Scientist: The target is the serine-protein kinase RsbW from Verrucomicrobiota: MKKQTVEFSSHTANLALMRNCVRKFLNSYPFSERERLLMVLGVDEACTNVIRYAYRLRDDQFISLHLEGLRKCVRLRVRDYGEQVLPNQMKGRSHDMIKPGGLGLFLIRNAFDEVDYVHKRRGTELVLTKNLGS

The starting nanobody, numbered sequentially like the target, is: QVKLQESGGGLVQPGGSLRLSCASSVPISKLLRVGWYRQAPGKQRELVAGIFSVGDAQYADSVKGRFTISRDDAKNTVFLQMNSLTTEDTAVYYCNARKSEDGEVEPYWGQGTQVTVSS

Where do they meet?

Colleague: Mainly on the target's strands. Binder L32 in CDR1 and S100 in CDR3 touch target T5, binder F52 in CDR2 covers E7 through S9, and binder R98 in CDR3 pairs with E7. All structures and binding effects here are computed, not measured, and may be mistaken.

Scientist: The opening round is R33H+V54L. Binder R33 rests on target F62, and V54 on target V6 and F8. What happens?

Colleague: The modelled interface improves, and this becomes the parent sequence. H33 keeps the F62 contact, while L54 trades V6 and F8 for L17 on a target helix. Leucine's longer hydrophobic reach may help, but neither substitution is tested alone.

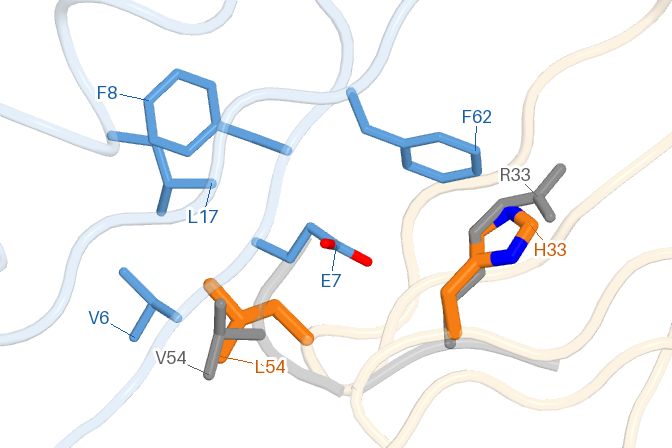
V54L and R33H near target V6, F8, L17 and F62, with old side chains gray, new ones orange and target residues blue. Each close-up shows one of several predicted models, with close polar atoms joined by dashes; some don't hold up in repeat predictions, and the text doesn't count them.

Scientist: And D56Y+G103Y? Binder D56 in CDR2 grazes target N14, and G103 in CDR3 hydrogen-bonds through its backbone to target R77.

Colleague: It ranks far lower, with no reliable binding pose. Two bulky rings may be hard to accommodate, especially where glycine gave the loop freedom.

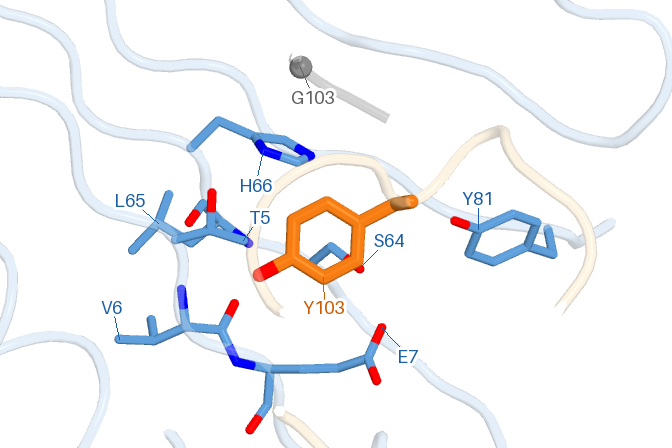
G103Y, overlaid on the parent's pose, near target S64, H66 and Y81.

Scientist: What about L54R+S100Q? Binder L54 touches target L17, and S100 both contacts and hydrogen-bonds to target T5.

Colleague: The modelled interface deteriorates sharply, leaving the pose uncertain. Arginine's charge plausibly suits a hydrophobic neighbour poorly, though glutamine could also contribute.

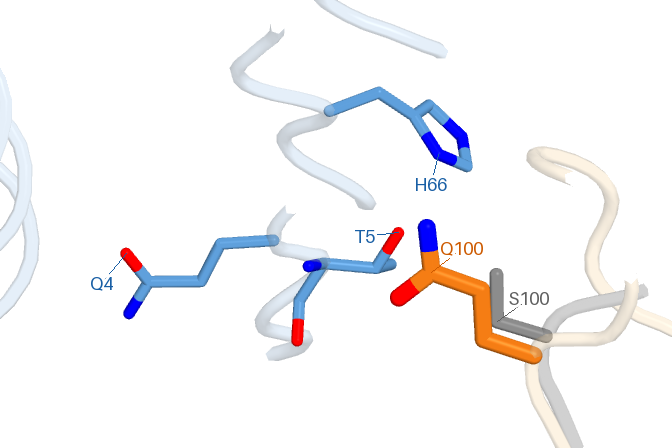
S100Q, overlaid on the parent's pose, near target Q4, T5 and H66.

Scientist: Take F52N+P107D. Binder F52 lies against target E7, F8, S9 and F62, while P107 in CDR3 has no lasting contact.

Colleague: The ranking is essentially unchanged, so the parent sequence stays. N52 hydrogen-bonds to the backbone of target E7, and D107 finds no steady partner. The pose shifts: binder L54 moves from L17 to V6, D56 takes over L17, and E104 pairs with R79, but S100 loses T5. The gains and losses may cancel.

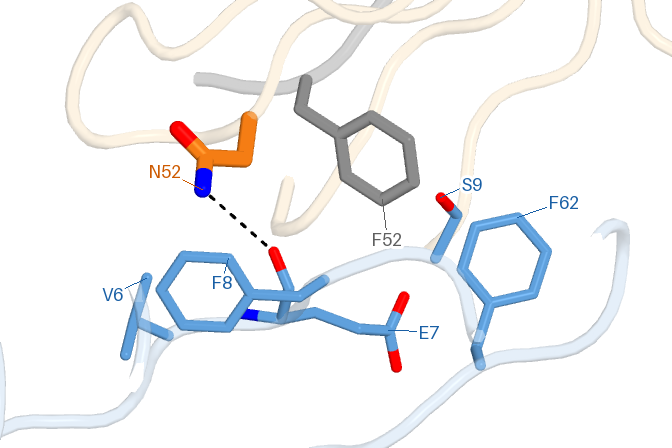
F52N beside target E7, F8, S9 and F62.

Scientist: Then H33T+F52N, changing two binder residues that both lean on target F62?

Colleague: That ranks lower. T33 keeps F62 and hydrogen-bonds to E7, while N52 again bonds to E7's backbone. The pose shifts similarly, with S100 losing T5, and binder framework residue L47 meets target D60. Histidine may cover F62 better than threonine, though the contacts don't settle it.

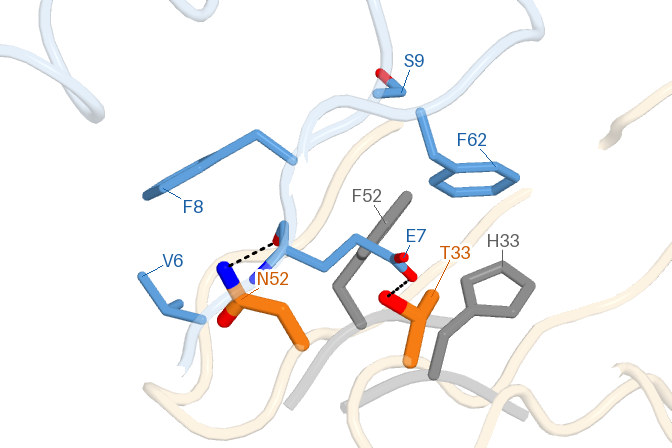
F52N and H33T near target E7, F8 and F62.

Scientist: How does F52I+Q58H fare? Besides the F52 ring, it replaces binder Q58 in CDR2, which brushes target S9, D60 and F62.

Colleague: Far lower in the ranking, without a dependable pose. Isoleucine offers neither phenylalanine's flat face nor asparagine's hydrogen bond, which may matter, but histidine's share is unknown.

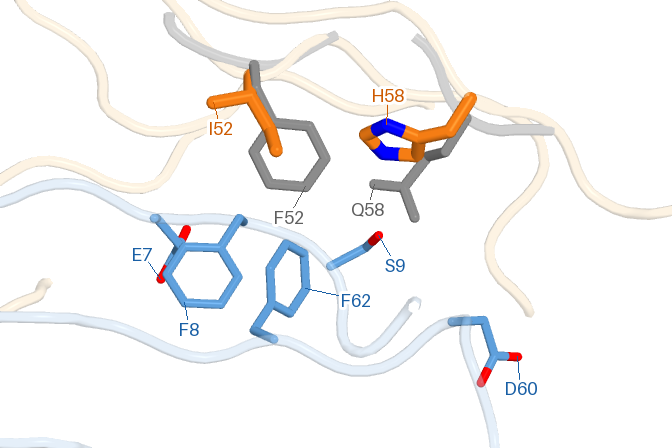
F52I and Q58H, overlaid on the parent's pose, near target S9, D60 and F62.

Scientist: Consider L32W+S100A. Binder L32 sits against target T5 and E7, and S100 also holds T5.

Colleague: The modelled interface deteriorates badly, and no clear pose emerges. Tryptophan may crowd the strand, while alanine offers T5 little surface and no side-chain hydrogen bond.

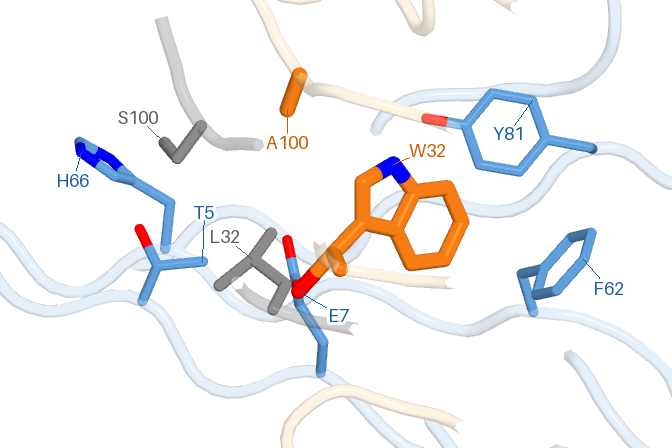
L32W and S100A near target T5, E7 and H66.

Scientist: What of F52Y+G103M? That adds a hydroxyl to the binder ring over target E7 through S9, and replaces the glycine bonded to target R77.

Colleague: It ranks much lower. Y52 keeps the ring's contacts, and M103 settles against target F62 and Y81. In the shifted pose, binder S53 bonds to E7's backbone and L54 gains V6 and F8, but the hydrogen bonds to R77 and T5 disappear. Those losses may matter, yet the contacts hardly explain so large a drop.

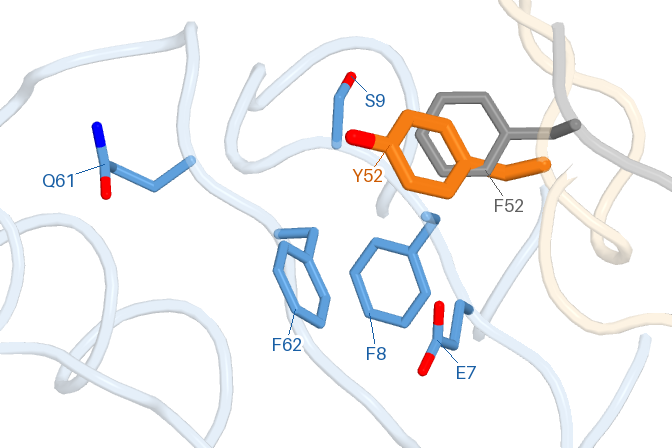
F52Y beside target E7, F8, S9 and F62.

Scientist: And G103Y+E104S? Binder G103 bonds to target R77, and E104 forms a salt bridge with target K120 while lying near the similarly charged E125.

Colleague: This variant falls far lower and has no trustworthy pose. Serine would ease the repulsion but forfeit the salt bridge. Every replacement of G103 so far accompanies a large drop, suggesting the loop needs glycine.

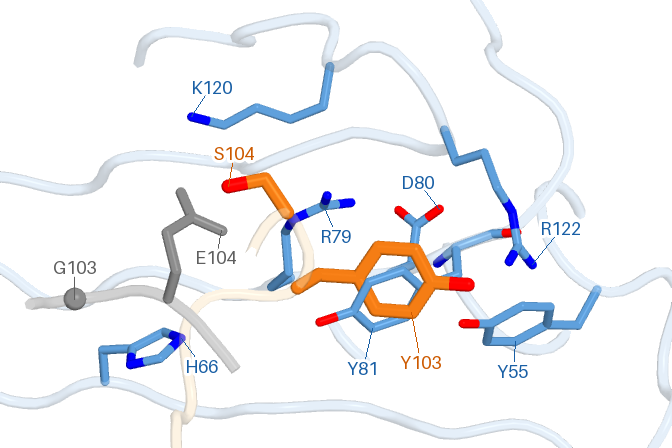
G103Y and E104S, overlaid on the parent's pose, near target R79, Y81 and K120.

Scientist: Next is S100V+D102N, changing the binder serine on target T5 and a CDR3 aspartate with no stable partner.

Colleague: The modelled interface deteriorates greatly, with no settled pose. Valine cannot make serine's hydrogen bond and may be too short to compensate, although the lost charge could also matter.

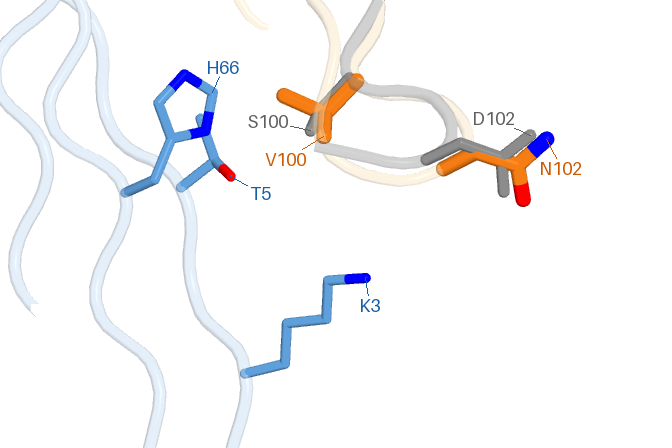
S100V and D102N, overlaid on the parent's pose, near target K3, T5 and H66.

Scientist: What about Q58M+R98P? Binder Q58 skims target S9, D60 and F62, and R98 lies against F62 and E7, forming a salt bridge with the latter.

Colleague: It ranks far lower, and its placement is uncertain. Proline removes the positive charge and constrains the backbone, either of which could unsettle CDR3.

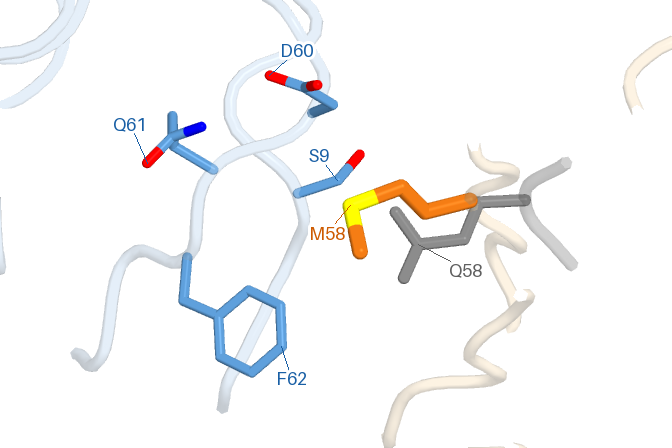
Q58M near target S9, D60 and F62.

Scientist: And L54W+R98L, replacing the binder leucine on target L17 and the arginine paired with target E7?

Colleague: A steep deterioration of the modelled interface, with no convincing pose. Leucine supplies hydrophobic surface but cannot balance E7's charge, and tryptophan may be too large at 54.

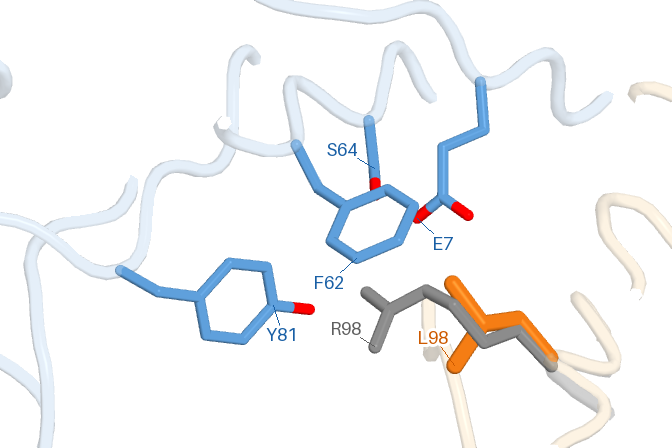
R98L, overlaid on the parent's pose, near target E7, F62 and Y81.

Scientist: How about L32F+D56F? Binder L32 contacts target T5 and E7, whereas D56 only just reaches target N14.

Colleague: The pair ranks much lower and yields no firm pose. Both positions have also fared poorly with another aromatic, so space may be limited, though neither is isolated.

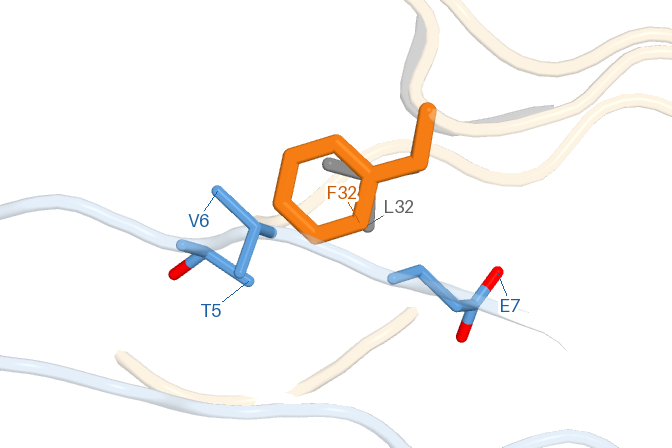
L32F, overlaid on the parent's pose, near target T5, V6 and E7.

Scientist: Now F52Y+R98F. Both original binder residues touch target E7 and F62.

Colleague: The modelled interface deteriorates severely, and the pose is unresolved. Tyrosine retained a pose in its earlier pairing, so suspicion falls on losing R98's salt bridge.

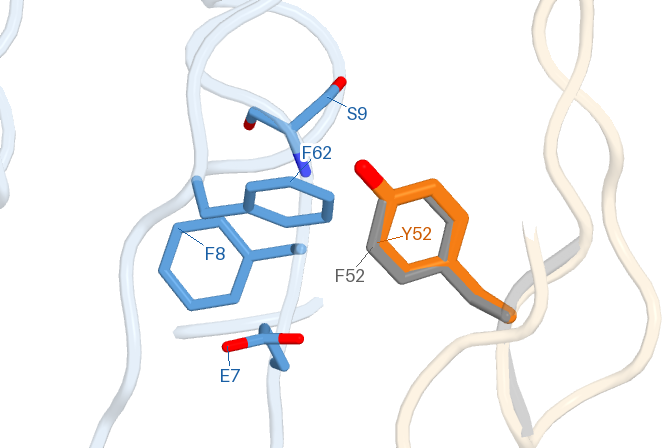
F52Y, overlaid on the parent's pose, near target E7, F8 and F62.

Scientist: And Q58R+R98E? Binder Q58 lightly touches target S9, D60 and F62, and R98 is the charge partner of target E7.

Colleague: Far lower, with no credible pose. Glutamate at 98 would probably repel E7, and arginine at 58 evidently cannot make up for the change.

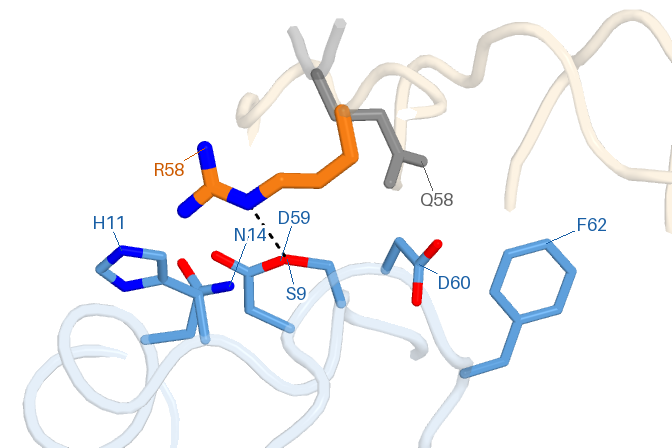
Q58R near target S9, H11, D60 and F62.

Scientist: What happens with F52N+S100L? Binder F52 covers target E7, F8, S9 and F62, and S100 hydrogen-bonds to target T5.

Colleague: The modelled interface improves, making this the parent sequence. N52 bonds to E7's backbone, and L100 rests against T5. As the pose shifts, binder L54 moves to V6, D56 meets L17, L47 meets D60, and E104 leaves the vicinity of E125. Serine lost T5 in both earlier N52 variants, so leucine may be long enough to keep hold. The benefit may depend on the pairing.

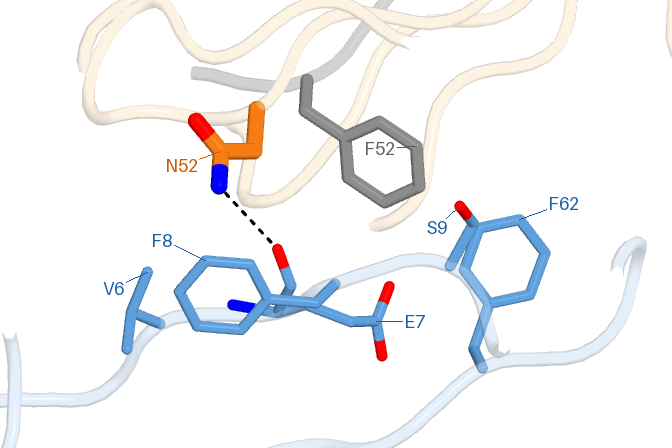
F52N beside target V6, E7, F8 and F62.

Scientist: Which design is best overall?

Colleague: That one, carrying R33H+F52N+V54L+S100L. It ranks far higher than the start, with a confidently predicted interface: QVKLQESGGGLVQPGGSLRLSCASSVPISKLLHVGWYRQAPGKQRELVAGINSLGDAQYADSVKGRFTISRDDAKNTVFLQMNSLTTEDTAVYYCNARKLEDGEVEPYWGQGTQVTVSS

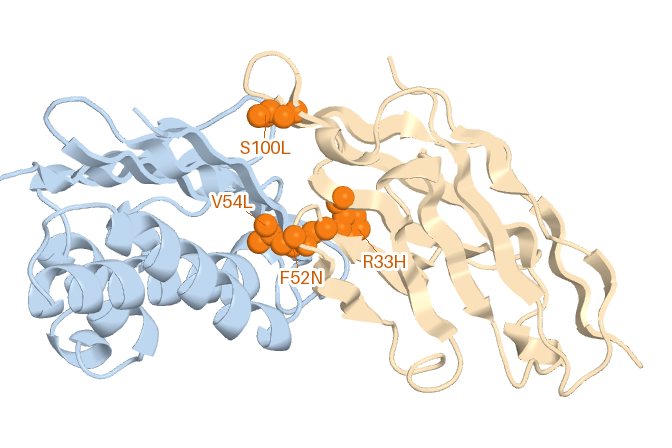
The final complex, with the target pale blue, the binder pale orange and side chains differing from the start as orange spheres.

Scientist: So what does this target want from a binder?

Colleague: The predictions favor engaging target E7 twice, with a positive side chain at binder 98 and an asparagine at 52 that bonds to its backbone. They favor leucines at binder 32, 100 and 54 against target T5 and V6, histidine at 33 against F62, and glutamate at 104 paired with R79 and K120. Binder L47, D56, Q58 and V105 complete the rim against target D60, L17, H11 and Y81, respectively.

They disfavor replacing binder R98 or G103, and putting aromatics at 32, 54 or 56. At 100, glutamine, alanine and valine all fare poorly alongside F52. Because every substitution comes paired with another, each preference remains an inference.